# Helical contacts between a minibinder and a DUF4442 protein

The surface this binder covers is formed mainly by two helical stretches of the target, a DUF4442 domain-containing protein from Opitutae, and mixes nonpolar, polar and charged side chains. The binder, a 93-residue minibinder, meets it with helices 1 and 3. All structures and binding outcomes here are computed predictions, and none has been measured in an experiment.

Target sequence: MKATDLALNRALGILDAPAGADHLLEMPFTPLVQNHLGTMHAAAQFALAEAASAECLQRHFGATLGPVFAVMRGVEVGYRRPATGDLLAYGQPDASTLTGLIDTLRHRGRTKAVILIDLKDRTGTLTFHGQFEWFISLAPPTPP

Starting binder sequence: SKSLARAARKAMKRMKKIIKKGIKAVGSPAPVVGLVKEFDALSKKINKALDEAAAMPDGSPAKNAKEREVIRLISEQNVVFVKILDILEAAAQ

Structure prediction before any mutation:
């Protein structure tokens, strides 16, 4: 399922990036996502970044993982410059995830994946930086 | 950066060891010869791109672009690696 197919993400106006773009997703600067100060709401920025982290995981590993269970486990985020326009979401796996995820998952049946997300406006100004930790397993997660 | 280069080189060595073990368990490289050539060709491209990135100023747009190329090549190599493992596991049955 694509991130843009989820009802919450559609309601927030999260869009796929154009074909060939370096970024993954976009959020237009609509009244819905603005706070009373005329900047993009912190929660809307987070929703865009979280959706982009899932998209990044799918793009880099979807063809190689086969059927897996993936749940978000933790996040670290920092809000940088104010968001005063459309935001573009850039993402990549961290180095250890990029190079080690397949091997660890196949040998241990479960692994951690860390996805790094930057949100930038169209002028390139960084408004958000996040580190999204996913837990990935071949078997359904064990209930607590 | 230097963290990506270290991780990539270590991973390529580790993946190659895993492939060699699988070939030994099967008793022949024949099922995967072409894919192993692809894997090795990608390793050469990745090492070249890493060397080129290392020669560029930290934080420069050129270095950032080269590191994105490395990431794309590693993702492509992951696909080849999985294909090799699937074939070797099936052949070992």
């Amino acid at each position: 399922m694509k991130a843009t197919d989820l009802a919450l993400n559609r309601a927030l106006g999260i869009l796929d990036a154009p074909a060939g773009a370096d970024h993954l997703l976009e959020m237009p600067f609509t009244p819905l996502v603005q706070n009373h100060l005329g900047t993009m709401h912190a929660a809307a920025q987070f929703a865009l970044a979280e959706a982009a982290s899932a998209e990044c995981l799918q793009r880099h590993f979807g063809a190689t993982l086969g059927p897996v269970f993936a749940v978000m486990r933790g996040v670290e985020v920092g809000y940088r410059r104010p968001a005063t326009g459309d935001l573009l979401a850039y993402g990549q796996p961290d180095a250890s995830t990029l190079t080690g995820l397949i091997d660890t998952l196949r040998h241990r049946g479960r692994t951690k994946a860390v996805i790094l997300i930057d949100l930038k406006d169209r002028t390139g100004t960084l408004t958000f930086h996040g580190q999204f930790e996913w837990f990935i397993s071949l078997a359904p997660p064990t209930p607590p | 950066s230097k963290s990506l280069a270290r991780a990539a080189r270590k991973a390529m060595k580790r993946m190659k060891k895993i492939i060699k073990k699988g070939i030994k368990a099967v008793g022949s490289p024949a099922p995967v010869v072409g894919l192993v050539k692809e894997f090795d060709a990608l390793s050469k491209k990745i090492n070249k791109a890493l060397d080129e990135a290392a020669a560029m100023p930290d934080g420069s747009p050129a270095k950032n672009a080269k590191e994105r190329e490395v990431i794309r090549l590693i993702s492509e190599q992951n696909v080849v690696f999985v294909k090799i493992l699937d074939i070797l596991e099936a052949a070992a049955q």

Each round makes one substitution in the parent sequence, meaning the best design so far, and compares the variant with it.

## The C-terminal end of helix 3

Round 1 changes binder Asp86, which forms a salt bridge with target Arg106, to Trp. Can this variant out-bind the parent sequence?

Result: No, it is predicted to fall far short. No reliable bound arrangement emerges, and Asp86 stays. Trading a negative charge for a bulky neutral ring probably removes an important attraction to the arginine.

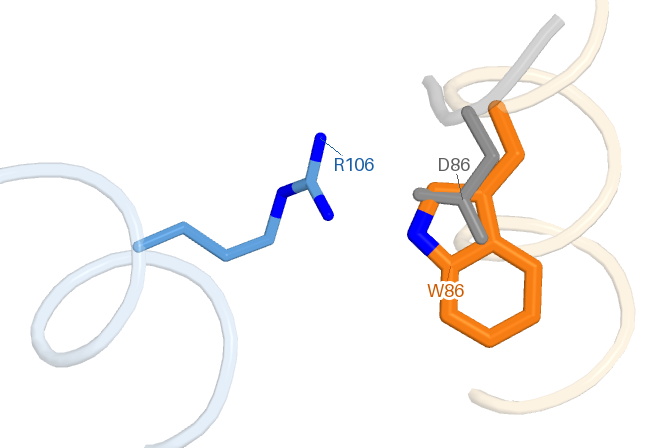
Binder Asp86 to Trp beside target Arg106, with the old side chain in gray, the new one in orange and the target in blue. Throughout, dashed lines are the polar contacts of just the one model drawn; the text goes by what most predictions agree on, which may be fewer bonds.

Round 2 turns to binder Glu89, which also pairs with target Arg106. Does Glu89 to Leu help or hurt?

Result: It hurts predicted binding badly, so Glu89 is retained. The binder's placement becomes uncertain. Leucine suits a helix but cannot form a salt bridge, which suggests that one acid beside this arginine is not enough.

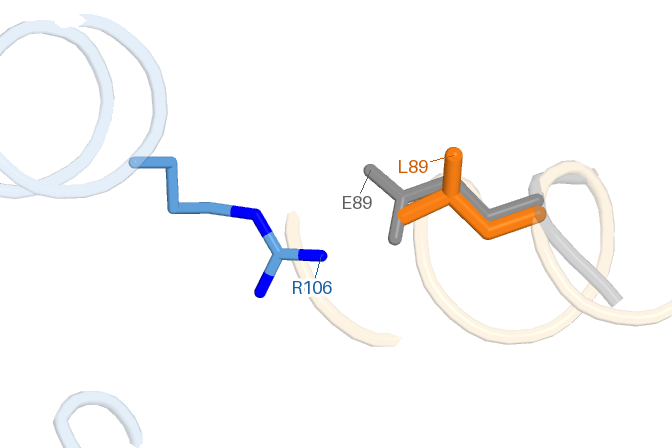
Binder Glu89 to Leu near target Arg106, with the variant laid onto the parent's pose.

Round 3 changes binder Leu85, which rests against target Arg106, to Tyr. Does the variant gain or lose affinity relative to the parent sequence?

Result: It loses predicted affinity and is set aside. With no dependable pose, contacts cannot explain the loss, though a rigid ring may fit the arginine's hydrocarbon stem less well than leucine does.

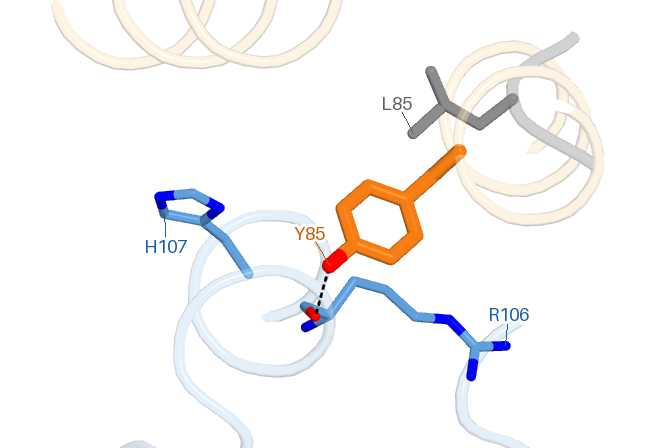
Binder Leu85 to Tyr, shown with target Arg106 and His107.

## Helices 1 and 3 around target Leu98 and Thr99

Round 4 concerns binder Met15, on helix 1, which makes no consistent contact with the target. Is there any binding benefit from Met15 to Lys?

Result: Yes, a large predicted benefit, and Lys15 enters the parent sequence. The lysine forms a hydrogen bond to the backbone of target Thr99. Its long side chain ends in a donor that methionine lacks, which likely turns an idle position into a useful one.

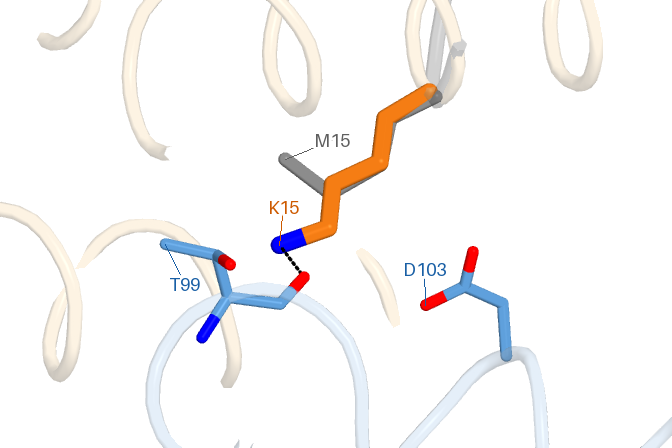
Binder Met15 to Lys, with target Thr99 and Asp103.

Round 5 changes binder Ser75, on helix 3 and hydrogen-bonded to target His60, to Thr. Should we worry that this might wreck binding?

Result: No, it is expected to enhance it, and Thr75 is carried forward. Threonine keeps the hydrogen bond and also lies against target His60. Its extra methyl group probably adds close contact while leaving the side chain compact.

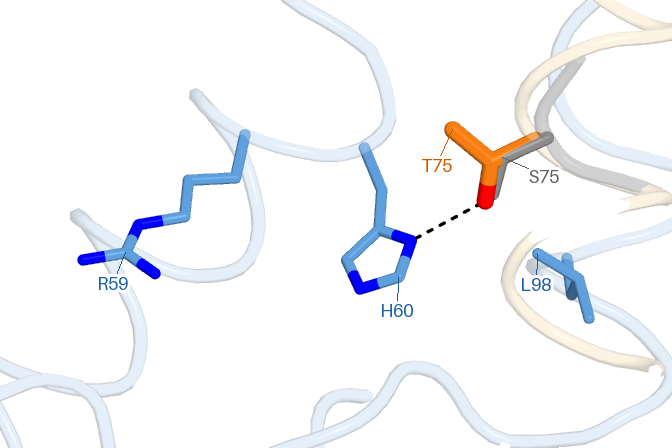
Binder Ser75 to Thr among target Arg59, His60 and Leu98.

Round 6 changes binder Ile74, which sits against target Leu98 and Thr99, to Trp. Can you tell whether this damages the interface?

Result: Yes, predicted binding suffers greatly, and Ile74 stays. The binder adopts a different pose, with the tryptophan against target Gly66 and Pro67. The likely cause is that the indole ring is too large for the space isoleucine fills.

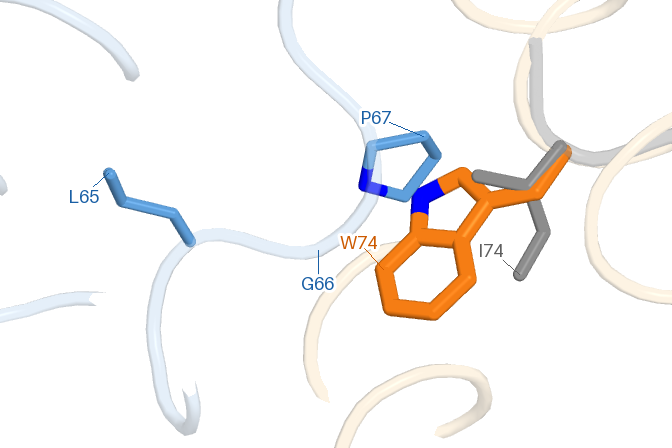
Binder Ile74 to Trp with target Leu65, Gly66 and Pro67, the old binder laid onto the new pose.

Round 7 moves to binder Leu4, early in helix 1, which only grazes target Ala95 and Leu98. Can the Leu4 to Met variant out-bind the parent sequence?

Result: No, it falls short in the prediction and is dropped. Methionine settles against target Ala95, but binder Ala7 loses its own contact with that residue. The new contact seems to come at the expense of an existing one.

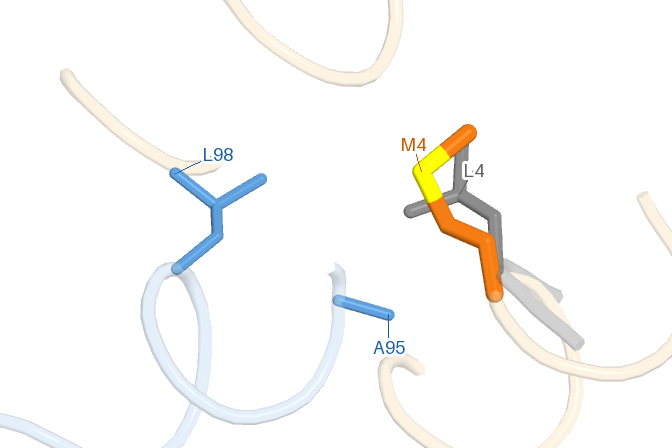
Binder Leu4 to Met beside target Ala95 and Leu98.

## Polar and charged side chains on the target helices

Round 8 returns to binder Glu89 and its salt bridge with target Arg106. Does Glu89 to Trp help or hurt?

Result: It hurts modelled binding severely, and the parent sequence is unchanged. The variant finds no convincing position on the target. Tryptophan can stack against arginine, but here it fails as leucine does, pointing to the lost charge as the shared cause.

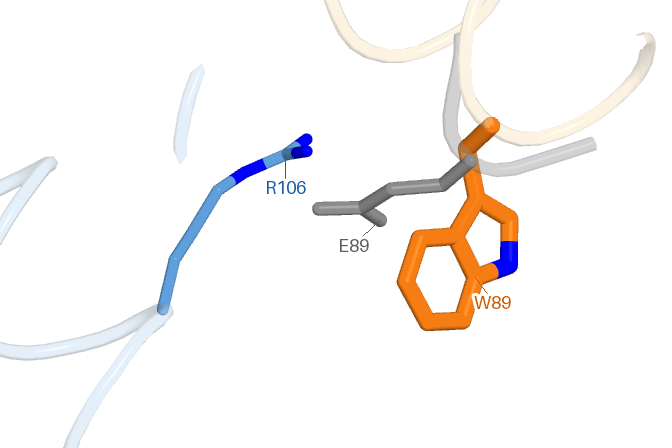
Binder Glu89 to Trp next to target Arg106.

Round 9 changes binder Lys15, hydrogen-bonded to the backbone of target Thr99, to His. Does the variant gain or lose affinity?

Result: Neither; predicted affinity is about the same, so Lys15 remains. Histidine forms a hydrogen bond to target Asp103 instead. One polar contact apparently stands in for the other, suggesting that this position has a choice of partners.

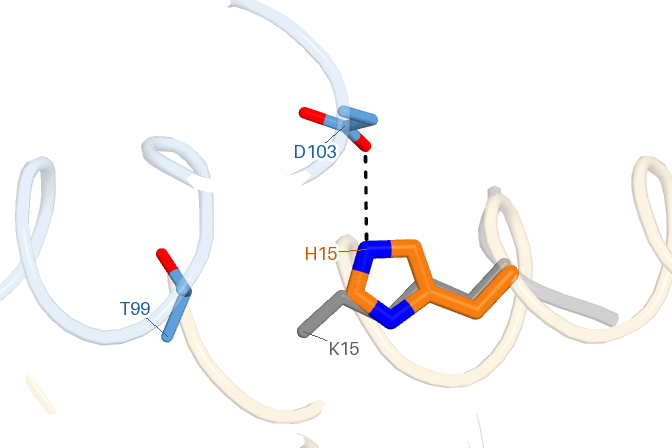
Binder Lys15 to His, with target Thr99 and Asp103.

Round 10 takes up binder Val79, on helix 3, which touches target Thr64. Does Val79 to Leu bring any binding benefit?

Result: No benefit and no harm are predicted, and Val79 is kept. Leucine rests on the neighbouring target residue, Ala63. There seems to be room for either aliphatic side chain to make a comparable contact.

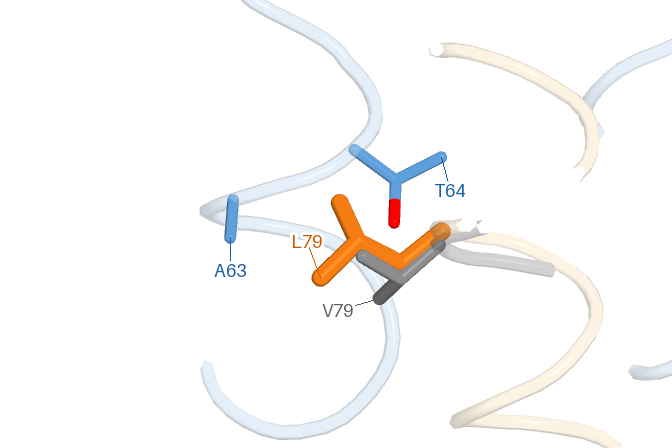
Binder Val79 to Leu alongside target Ala63 and Thr64.

Round 11 changes binder Asp86, a salt-bridge partner of target Arg106, to Glu. Is there reason to fear for binding?

Result: Yes, binding is predicted to worsen sharply, so Asp86 stays. Glutamate has the same charge, yet it hardly meets the arginine. Its additional methylene probably carries the carboxylate out of position, so reach appears to matter as well as charge.

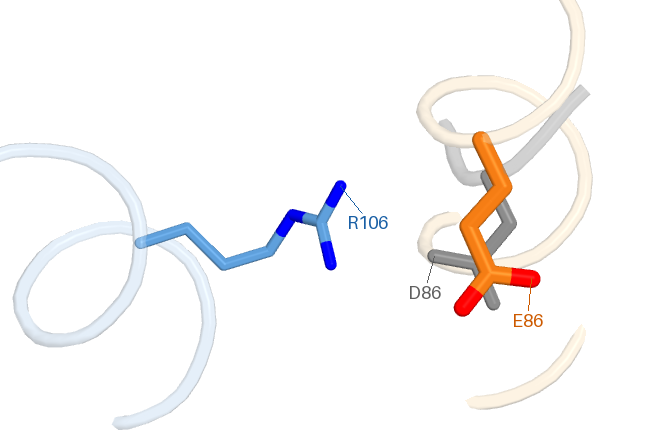
Binder Asp86 to Glu, shown with target Arg106.

## Along the binding face of helix 3

Round 12 concerns binder Asn78, which hydrogen-bonds to the backbone of target Leu98 and leans on target Ile102. Would you say that Asn78 to Val damages the interface?

Result: Yes, computed binding suffers heavily, and the substitution is rejected. Valine touches target Thr64 and Ile102, but its side chain cannot form a hydrogen bond. Binder Phe81 and Val82 lose contact with target Ile102, and binder Arg14 loses its bond to the backbone of target Thr99. Binder Lys15 gains packing and a salt bridge with target Asp103, without making up the difference. The asparagine's bond may hold the surrounding contacts in register.

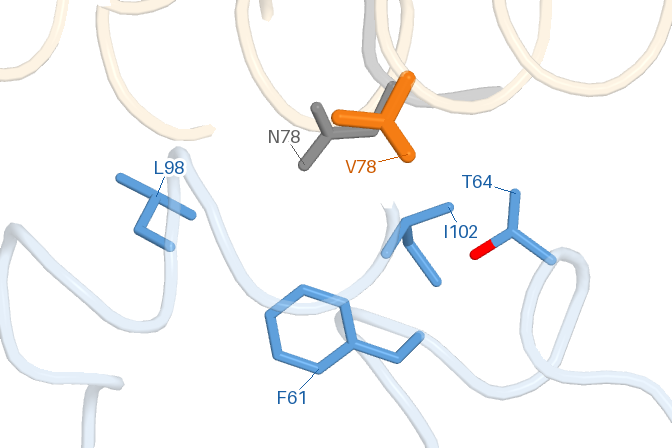
Binder Asn78 to Val among target Phe61, Thr64, Leu98 and Ile102.

Round 13 changes binder Ile71, which lies against target Gln92 and Leu98, to Asn. Can this variant bind better than the parent sequence?

Result: No, it is predicted to fall short, and Ile71 remains. Asparagine still touches target Leu98 but loses target Gln92. A smaller, polar side chain probably covers this patch less effectively and costs more to remove from water.

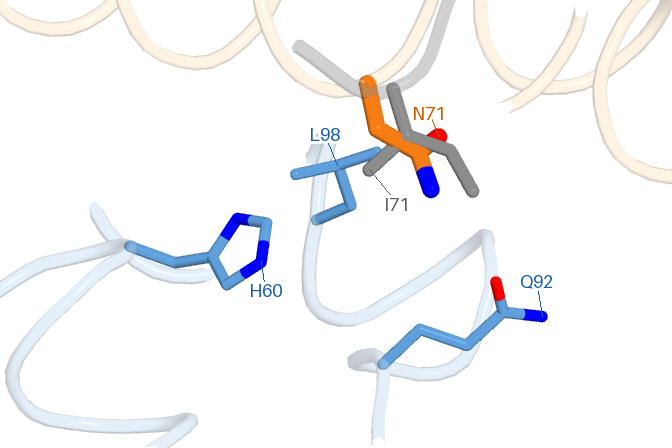
Binder Ile71 to Asn, with target His60, Gln92 and Leu98.

Round 14 involves binder Phe81, whose ring rests on target Ile102. Does Phe81 to Tyr help or hurt?

Result: It helps predicted binding, and Tyr81 joins the parent sequence. Tyrosine keeps the contact with target Ile102 and adds both packing and a hydrogen bond with target Asp103. The gain likely comes from placing a hydroxyl beside an acceptor while preserving the ring's nonpolar contact.

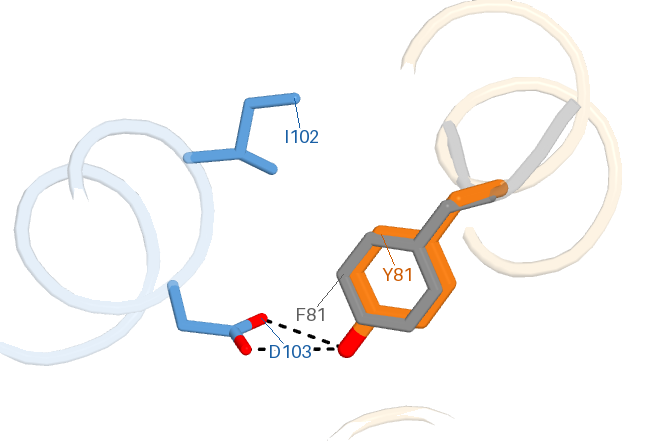
Binder Phe81 to Tyr beside target Ile102 and Asp103.

Round 15 changes binder Thr75, which both touches and hydrogen-bonds to target His60, to Asn. Is affinity gained or lost against the parent sequence?

Result: Predicted affinity falls, so Thr75 is retained. Asparagine makes both kinds of contact with the histidine, but binder Ile71 parts from target Gln92, and binder Ile74 from target Thr99. Accommodating the longer amide may shift the helix enough to loosen its neighbours.

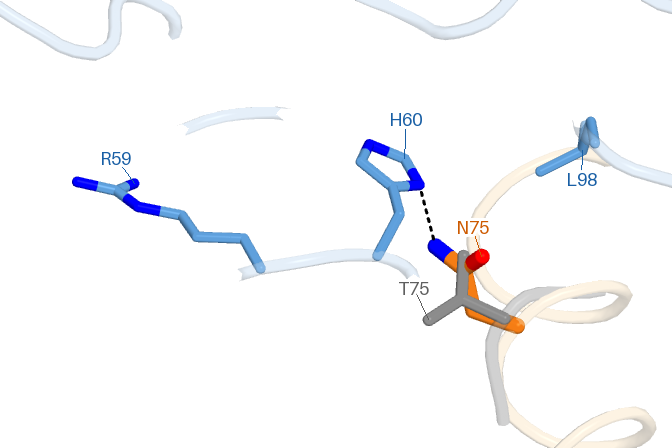
Binder Thr75 to Asn near target Arg59, His60 and Leu98.

Round 16 revisits binder Leu85, which lies against target Arg106. Is there any binding benefit from Leu85 to Glu?

Result: None. It is a large predicted liability, and Leu85 stays. Despite its opposite charge, glutamate only brushes the arginine. Binder Tyr81 also loses its hydrogen bond to target Asp103, and binder Val82 its contact with target Ile102. Together with the tyrosine variant, this suggests that position 85 serves through a well-fitted aliphatic surface.

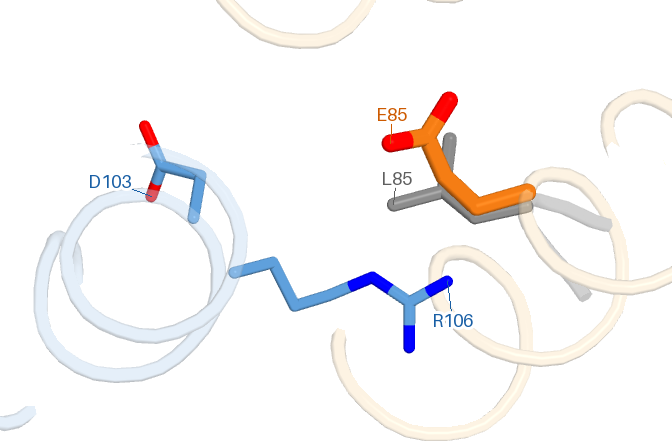
Binder Leu85 to Glu, with target Asp103 and Arg106.

Round 17 changes binder Asn78, bonded to the backbone of target Leu98 and touching target Ile102, to Glu. Should we be concerned about binding?

Result: Yes, binding is predicted to become much worse, and Asn78 is kept. Glutamate still touches target Ile102 but makes no backbone bond. Binder Tyr81 and Val82 come away from that isoleucine, and binder Ile74 from target Thr99. A carboxylate cannot donate a hydrogen bond as an amide can, and its charge is probably costly among nonpolar neighbours.

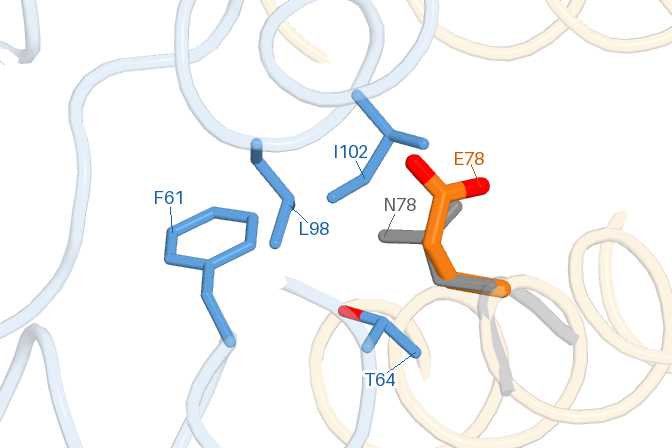
Binder Asn78 to Glu, shown with target Phe61, Thr64, Leu98 and Ile102.

Round 18 starts from the same binder asparagine, with its backbone bond to target Leu98 and its contact with target Ile102. Can you tell whether Asn78 to His damages the interface?

Result: Yes, predicted binding suffers greatly, and the parent sequence stands. There is no trustworthy pose from which to read contacts. Histidine can donate a hydrogen bond, so its failure alongside valine and glutamate suggests that the site needs asparagine's size and geometry as well as a donor.

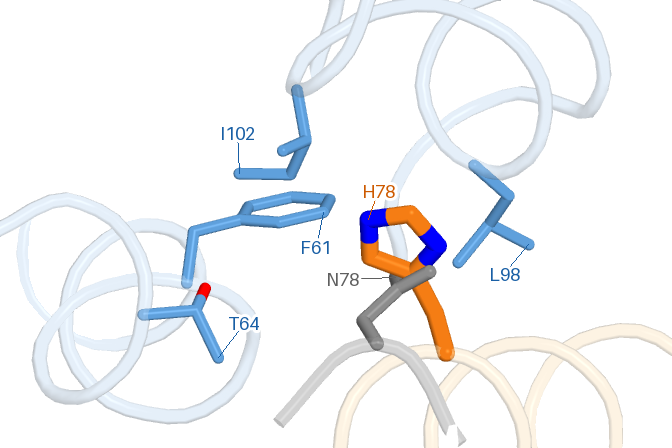
Binder Asn78 to His beside target Phe61, Thr64, Leu98 and Ile102.

## The whole interface

The best design of the series carries Met15 to Lys, Ser75 to Thr and Phe81 to Tyr. Its predicted binding is far better than that of the starting design, and its interface is modelled with confidence.

Final binder sequence: SKSLARAARKAMKRKKKIIKKGIKAVGSPAPVVGLVKEFDALSKKINKALDEAAAMPDGSPAKNAKEREVIRLITEQNVVYVKILDILEAAAQ

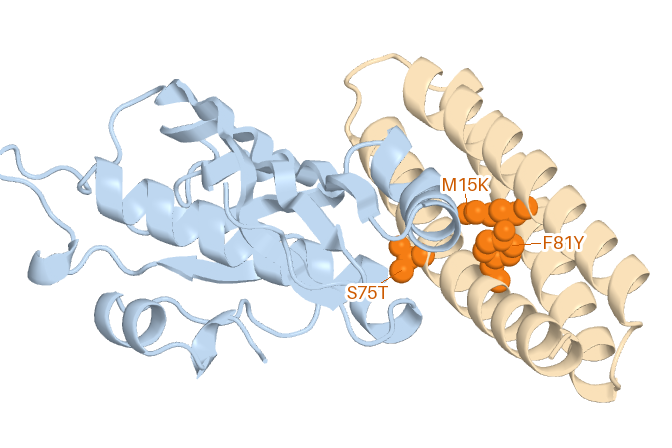
The final complex, with the target in pale blue, the binder in pale orange and the side chains that differ from the start as orange spheres.

The predictions favor a binder that lays moderately sized nonpolar side chains along helix 3. Binder Ile71, Ile74, Val79 and Val82 together cover target Thr64, Gln92, Leu98, Thr99 and Ile102. Leucine is tolerated at position 79, but polar asparagine at 71 and especially bulky tryptophan at 74 are disfavored.

Within and around that surface, they favor well-placed hydrogen bonds: binder Asn78 to the backbone of target Leu98, compact Thr75 to target His60, and Tyr81 to target Asp103. Valine, glutamate and histidine are all poor replacements at 78. On helix 1, position 15 does well with lysine or histidine, next to binder Arg14, which engages target Thr99 and Asp103. Binder Ala7 and Ala11 sit against target Ala95 and Thr99, and binder Arg68 on helix 3 pairs with target Asp22, although no round tests these alanines or arginines.

Around target Arg106, the favored binder residues are an aliphatic Leu85 and two acids, Asp86 and Glu89. The predictions argue against removing either charge, lengthening the aspartate, or putting tyrosine or another acid at 85. They also caution against substitutions such as methionine at 4 or asparagine at 75, which make contacts of their own while their neighbours lose theirs.